Mutations in a nanobody against a Bacteroidota helix-turn-helix regulator

The target was a helix-turn-helix transcriptional regulator from Bacteroidota: MKTNACSFNKNPHPSPSASLKAIADTIYVIGGKWRLQIIVAVSERPRRFNELQRLLTGISARVLSNELKELELIGFIVRRVDAQTTPVLINYTLADYSFSLHEVVQAMIRWGLSHQELVKHSKP

The starting binder was a nanobody (VHH): QVQLVESGGGLVQPGGSLRLSCAASGFTFSDSMMAWFRQAPGKEREGVSWLLSSGTPPTYVDSVKDRFTISRHNANNTVYLQMNMLKPEDTAIYYCAAREYATLFLSESNMDYWGQGTQVTVSS

This is the structural model for those sequences.
């Protein structure tokens, strides 16, 4: 019996520890109650602060302001000032980097819809 | 006045190639997401490919992946679609479309400006 065959890697996927770190890093960046919801709302069209607050039922102005600042710092959204309007118009738009989330958001939506259907059939 | 003008359509045999062009004016091209849509006879208009304002990464619907290449040339305000290995199923009117800010979702309702379309016919 030869000992030389014992090192064959049968699993080409990331190790469990590498996968855990990747998920933790992802959650650190886009996790939480509001962050992805803000990104999706801004993705549809430019949004003013008050529009976002109305869309995100239950968010306080303080929390929304903090989330928008963090999202801008990370590079997911852009705060745009149109100084030519009276009063000055401030909109939030999606930054190009946020498109890197396209497949992630689509997968979350697909899973969420499937889960909702499963829950309906399990508990009418 | 915003204009998107497609050109380069025509009749081609299966396996052939065409290069579509879309000349843009009347908006800030270099800040815009550019897209190609197509509408086959009797079908709804569908997204084919798009580019962010940064120019990378390009995105393609699965049915054209590895056959079509989208590119942009900001100095000429032009977006291109190189279509190789054309199939009869690619027969459609091809439309250029533009949107001023990035989005996570390619949708007819999310585009700000549209061209008139150019016919591509793939037939032996």
């Amino acid at each position: 019996m030869k000992t030389n065959a014992c090192s064959f890697n049968k699993n080409p996927h990331p190790s469990p520890s590498a996968s855990l770190k990747a998920i933790a890093d992802t959650i650190y960046v886009i996790g939480g109650k509001w962050r992805l919801q803000i990104i999706v709302a801004v993705s549809e069209r430019p949004r003013r602060f008050n529009e976002l607050q109305r869309l995100l039922t239950g968010i306080s102005a303080r929390v929304l302001s903090n989330e928008l600042k963090e999202l801008e710092l990370i590079g997911f959204i852009v705060r745009r000032v149109d100084a030519q309007t009276t009063p000055v118009l401030i909109n939030y738009t999606l930054a190009d980097y946020s498109f890197s989330l396209h497949e992630v958001v689509q997968a979350m939506i697909r899973w969420g819809l499937s889960h909702q259907e499963l829950v309906k059939h399990s508990k009418p | 006045q915003v204009q998107l003008v497609e050109s380069g359509g025509g009749l081609v045999q299966p396996g052939g190639s065409l290069r579509l062009s879309c000349a843009a004016s009347g908006f800030t091209f270099s800040d815009s997401m550019m897209a190609w849509f197509r509408q086959a006879p009797g079908k709804e208009r569908e997204g084919v490919s798009w580019l962010l304002s940064s120019g990378t990464p390009p995105t393609y619907v699965d049915s054209v992946k590895d056959r079509f290449t989208i590119s942009r040339h900001n100095a000429n305000n032009t977006v291109y679609l190189q279509m190789n290995m054309l199939k009869p199923e690619d027969t459609a009117i091809y439309y250029c479309a533009a949107r001023e800010y990035a989005t996570l979702f390619l949708s007819e309702s999310n585009m700000d400006y549209w061209g008139q379309g150019t016919q591509v016919t793939v037939s032996s």

The site was largely helical, taking in target Ser43 to Pro46, Arg80 and much of the stretch from Thr93 to Ile109. The binder's CDR2 met target Asp96 and Phe99, while CDR3 reached across the rest. Residues are numbered sequentially along each chain, without an antibody numbering scheme. All structures and binding outcomes were computational predictions, with nothing measured experimentally. Each variant was made by mutating the incumbent, the best binder up to that point.

The first variant was Ser54Thr/Tyr101Arg. Ser54 in CDR2 had made a backbone hydrogen bond to target Asp96, and Tyr101 in CDR3 had rested against target Pro46, Arg80 and Thr93. The pair ranked worse than the starting design. It could not be placed reliably on the target, and this comparison did not separate the two mutations.

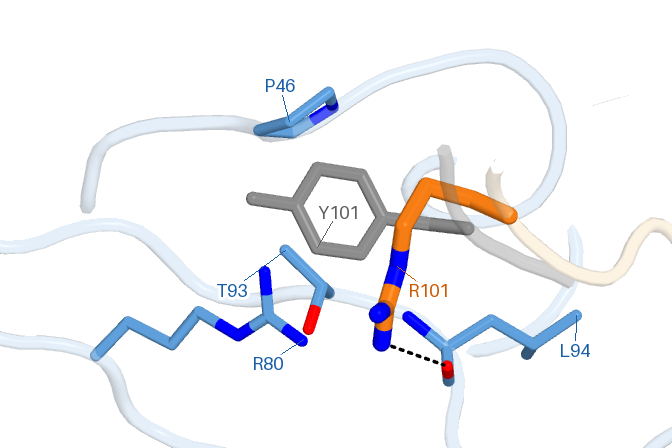
Tyr101Arg is shown with the old side chain in gray, the new one in orange, and target Pro46, Arg80, Thr93 and Leu94 in blue. Dashes in these pictures mark polar contacts in a single prediction; the discussion ignores those that don't recur across predictions.

Leu104Tyr replaced a CDR3 leucine that lay against target Ser43, Leu94 and Val105 and hydrogen-bonded through its backbone to Ser43 and His102. This variant was inferior by the score. Its position on the target was uncertain, but a rigid ring with a polar hydroxyl may have fitted poorly into the largely nonpolar space the leucine had filled.

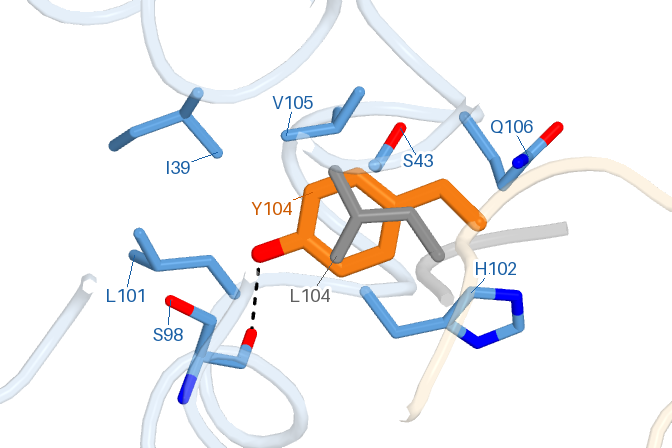
Leu104Tyr is shown among target Ile39, Ser43, His102 and Val105.

Thr59Phe/Tyr101Arg changed a CDR2 threonine that touched target Phe99, along with the tyrosine beside target Pro46, Arg80 and Thr93. The combination ranked worse. No dependable complex emerged, and the effect of a phenylalanine at position 59 remained unknown.

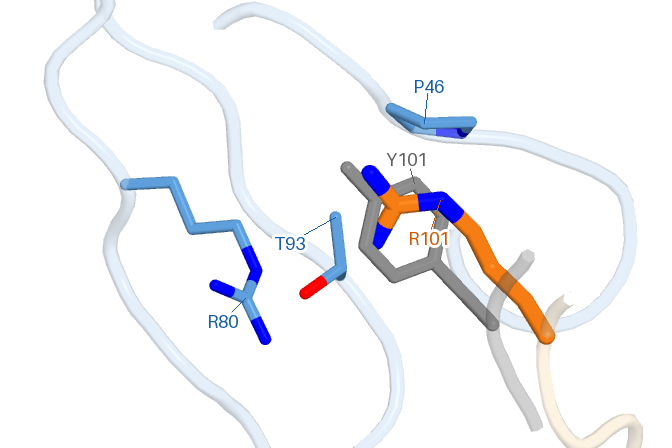
Tyr101Arg appears beside target Pro46, Arg80 and Thr93.

Ala102Phe enlarged a CDR3 residue that had only grazed target Ser43, Leu94, Ala95 and Asp96. The starting design remained superior by the score. The variant's contacts could not be assigned, though a stiff aromatic ring may have been hard to accommodate so close to the target.

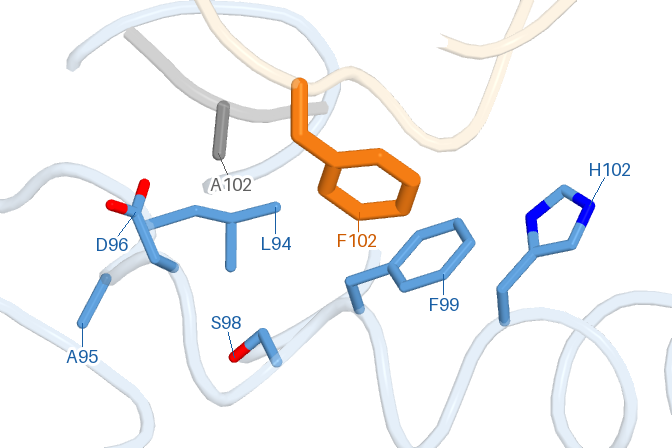
Ala102Phe is drawn with target Leu94, Ala95, Asp96 and Phe99.

Tyr101Arg was then made alone, removing the ring that met target Pro46, Arg80 and Thr93. It ranked worse and gave no trustworthy binding geometry. Aromatic rings sit well against proline, and arginine probably gave up that fit while bringing a positive charge near target Arg80. This mutation could therefore have accounted for both earlier double-mutant results.

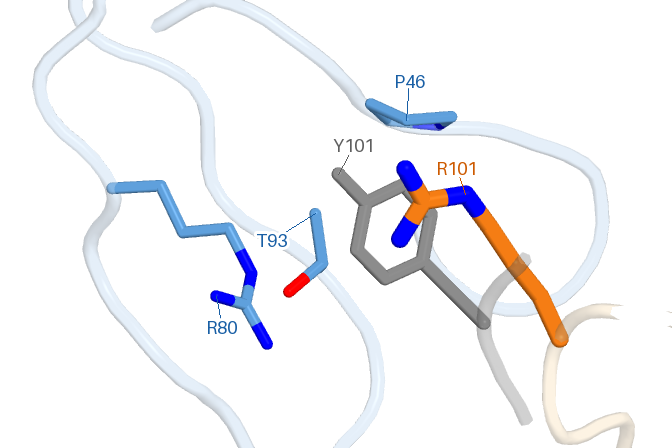
The single mutation Tyr101Arg is shown with target Pro46, Arg80 and Thr93.

Leu52Lys put a charge in CDR2 where leucine had leaned on target Asp96 and Phe99. By the score, the result was inferior. A salt bridge to Asp96 might have seemed plausible, but there was no reliable model to support one. The long, charged side chain may have been costly to confine between the proteins.

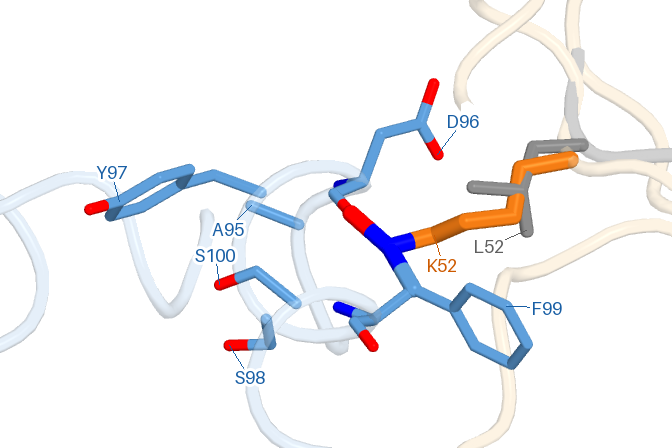
Leu52Lys is shown along the target segment from Ala95 to Ser100.

Trp50Phe/Ala102Trp shrank the CDR2 ring that contacted target Phe99 and enlarged the alanine lying loosely by target Ser43 and Leu94 to Asp96. The variant ranked worse, with its placement unresolved. Reduced cover of Phe99 or crowding by the new tryptophan could each have contributed.

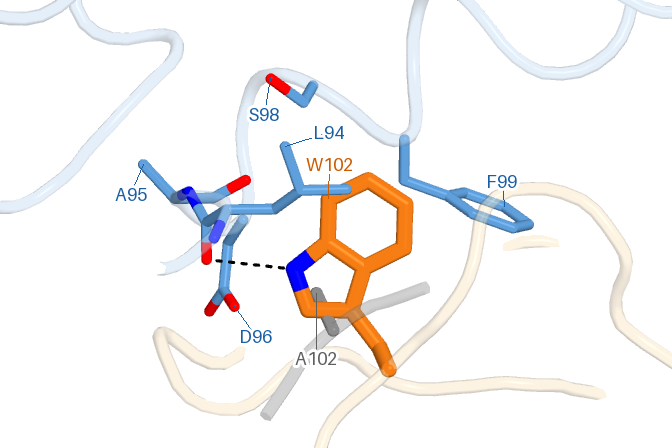
Ala102Trp appears with target Leu94, Ala95, Asp96, Ser98 and Phe99.

Ala102Gln substituted a flexible, polar side chain for the same lightly engaged alanine. This was inferior to the incumbent by the score. No clear pose was obtained, but the amide may have lost contact with water near target Leu94 and Ala95 without finding hydrogen-bond partners.

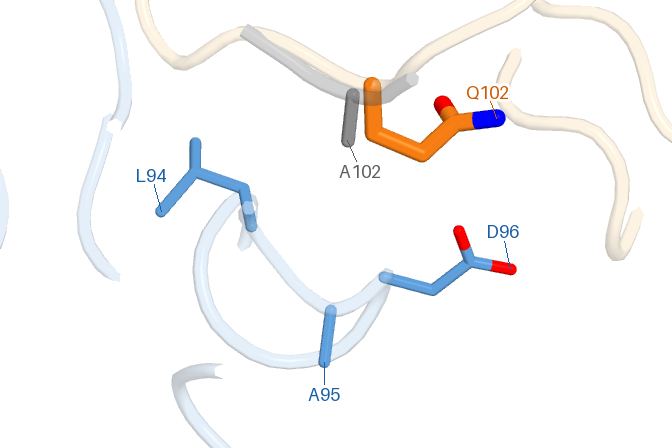
Ala102Gln is shown next to target Leu94, Ala95 and Asp96.

Tyr101Gly/Ala102Phe removed the side chain facing target Pro46, Arg80 and Thr93 and put a ring on the neighboring alanine, near target Leu94. It ranked worse, and the modelled arrangement was too uncertain to interpret. Clearing space next door evidently did not rescue the phenylalanine, and glycine may also have loosened the loop.

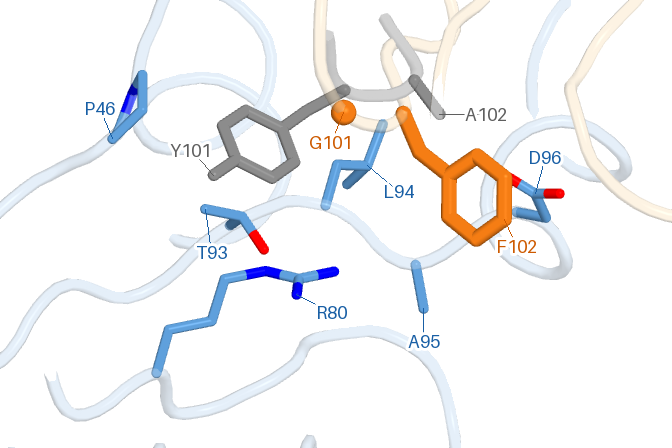
Tyr101Gly/Ala102Phe is overlaid on the earlier design's pose, with target Pro46, Arg80 and Thr93 to Asp96.

Ala102Pro introduced a compact, nonpolar ring where alanine had brushed target Ser43 and Leu94 to Asp96. The ranking was essentially unchanged, so the starting design stayed the incumbent. Proline settled against Leu94 and Asp96, suggesting that some extra aliphatic bulk was tolerated here.

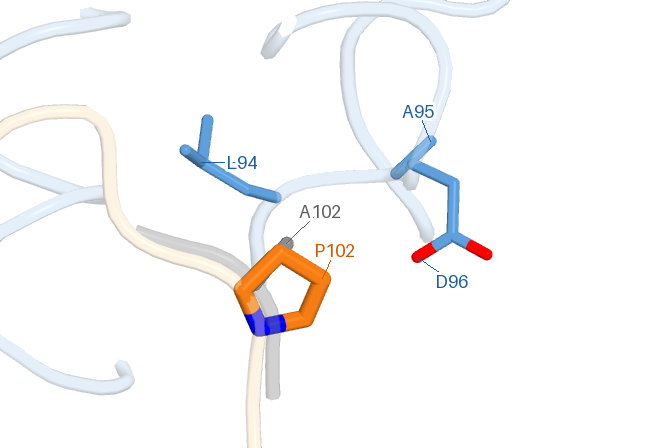
Ala102Pro is drawn beside target Leu94, Ala95 and Asp96.

Leu104Phe exchanged the leucine nestled against target Ser43, Leu94 and Val105 for an aromatic residue with no hydroxyl. The variant ranked worse and lacked a well-defined pose. Taken with the tyrosine result, this pointed to the size or flat shape of the ring as the likely problem.

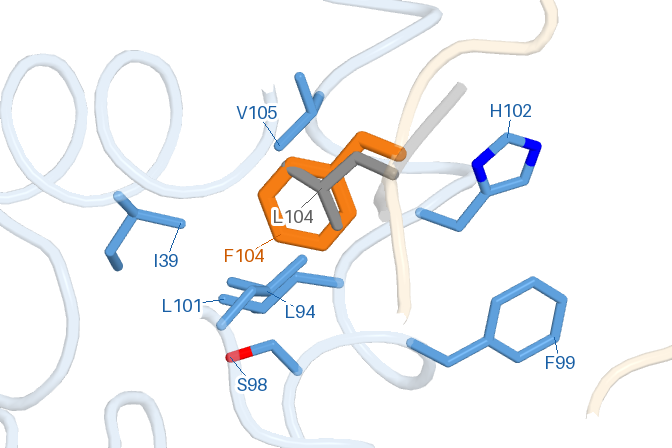
Leu104Phe is shown among target Ile39, Leu94, His102 and Val105.

Leu52Thr/Pro58Tyr altered two CDR2 residues: the leucine against target Asp96 and Phe99, and a proline with no consistent target contact. This variant ranked better and became the incumbent. Thr52 hydrogen-bonded to target Asp96, Tyr58 lay against target Phe8 and Phe99, and binder Leu104 gained contacts with target Ile39 and Ser98. A smaller, polar neighbor for the aspartate and an aromatic partner for the phenylalanines both made chemical sense, but neither mutation could be credited alone.

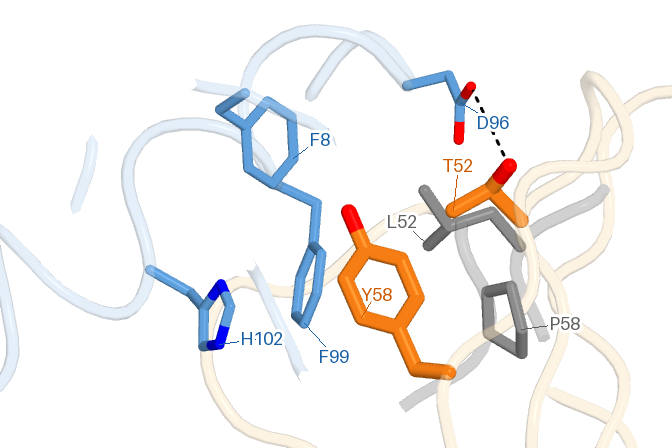
Leu52Thr/Pro58Tyr appears with target Phe8, Asp96, Phe99 and His102.

Thr52Gly removed the new threonine side chain and its hydrogen bond to target Asp96. The result was superior by the score, and Gly52 was carried forward with Tyr58. Glycine made only glancing contact with Asp96, so the contacts did not explain the gain. Extra room or backbone freedom may have helped CDR2 settle against the target.

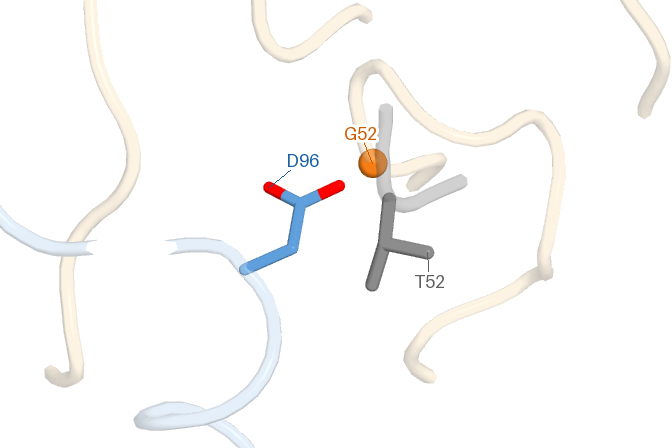
Thr52Gly is shown beside target Asp96.

Thr56Ile/Leu104Phe changed a CDR2 threonine that had no persistent partner, together with the leucine now touching target Ile39, Ser43, Leu94, Ser98 and Val105. It ranked worse than the incumbent. Ile56 remained unengaged, while Phe104 kept the leucine's neighbors, added packing with target Phe99 and His102, and made a backbone hydrogen bond to target Gln106. Binder Phe105 also reached target Glu44. The broader contact may have come with strain, in keeping with the earlier aromatic mutations at 104, although a cost from Ile56 could not be excluded.

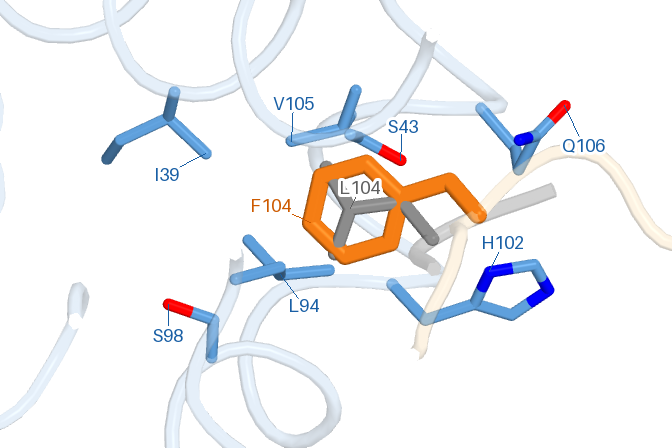
Leu104Phe is drawn with target Ile39, Ser43, Leu94, His102 and Gln106.

Arg99Asn shortened a CDR3 side chain that had hydrogen-bonded to the backbone of target Ser43 and Glu44. The variant proved inferior by the score and was dropped. Asn99 had no lasting contact with the target. Binder Thr103 and Leu104 each lost a hydrogen bond to target Ser43, and Tyr101 parted from target Arg80, although Leu104 picked up target Phe99. Arginine's reach probably helped hold the wider loop in place.

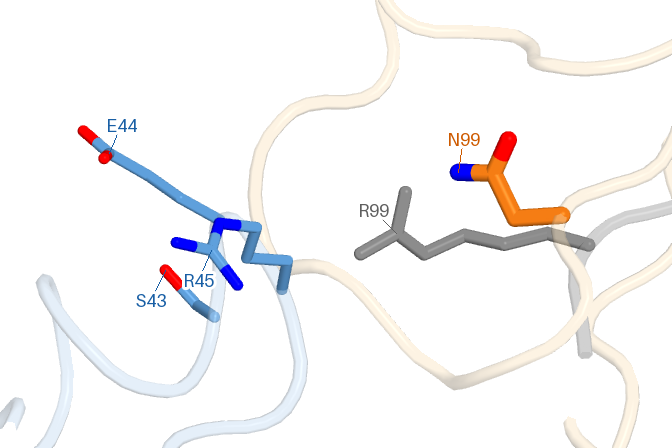
Arg99Asn is shown near target Ser43, Glu44 and Arg45.

Ala102Leu placed a branched, nonpolar side chain where the incumbent's alanine rested on target Leu94. It ranked better and was kept. Leu102 covered target Leu94, Ala95 and Asp96. Binder Leu104 gained contact with target Phe99 and binder Leu106 with target His102, while Tyr101 lost touch with target Arg80. Leucine plausibly filled the space without an aromatic ring's rigidity or glutamine's polarity. Those alternatives had been tried before CDR2 changed, however, so the background may also have mattered.

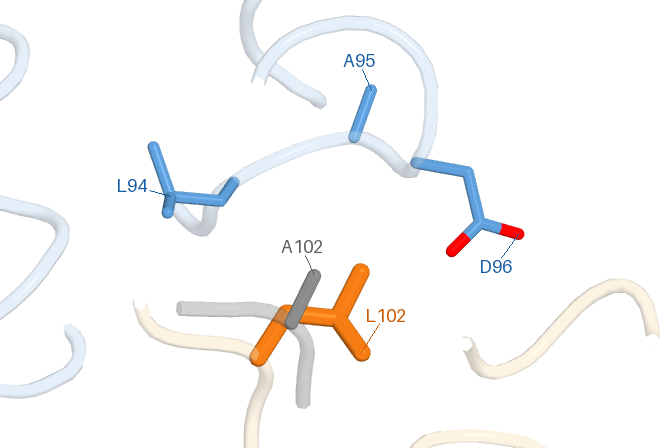
Ala102Leu appears beside target Leu94, Ala95 and Asp96.

The best design overall carried Leu52Gly/Pro58Tyr/Ala102Leu and ranked far better than the start, with an interface predicted at moderate confidence. Its sequence was: QVQLVESGGGLVQPGGSLRLSCAASGFTFSDSMMAWFRQAPGKEREGVSWLGSSGTPYTYVDSVKDRFTISRHNANNTVYLQMNMLKPEDTAIYYCAAREYLTLFLSESNMDYWGQGTQVTVSS

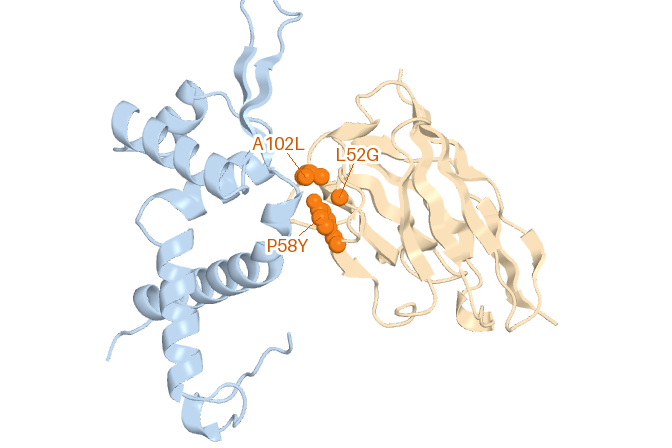
The whole final complex is shown with the target in pale blue, the binder in pale orange and the side chains that differ from the start as orange spheres.

The predictions favored a binder with polar anchors around a nonpolar CDR3. In the final model, binder Arg99, Thr103 and the Leu104 backbone hydrogen-bonded to target Ser43, while binder Ser53, Ser54 and Tyr58 did the same for target Asp96. Binder Asp31 formed a salt bridge with target Arg80. Leucines at 102, 104 and 106 covered the target surface between Leu94 and Val105. Aromatic residues flanked them, with Tyr58 on target Phe99, Tyr101 on target Pro46 and Thr93, and Phe105 against target Val40, Ser43, Gln106 and Ile109. Positions 31, 53, 103, 105 and 106 were never varied, so their roles rested on the model alone.

Among the mutations tried, the predictions favored keeping the long arginine at 99, the aromatic tyrosine at 101 and the branched leucine at 104, and adding leucine at 102 and glycine at 52. Tyrosine at 58 belonged to the favored combination but was never tested alone. The choices to avoid for predicted binding were lysine at 52, a short amide at 99, arginine at 101, aromatic rings at 104 and, at least with the original CDR2, aromatic rings or glutamine at 102.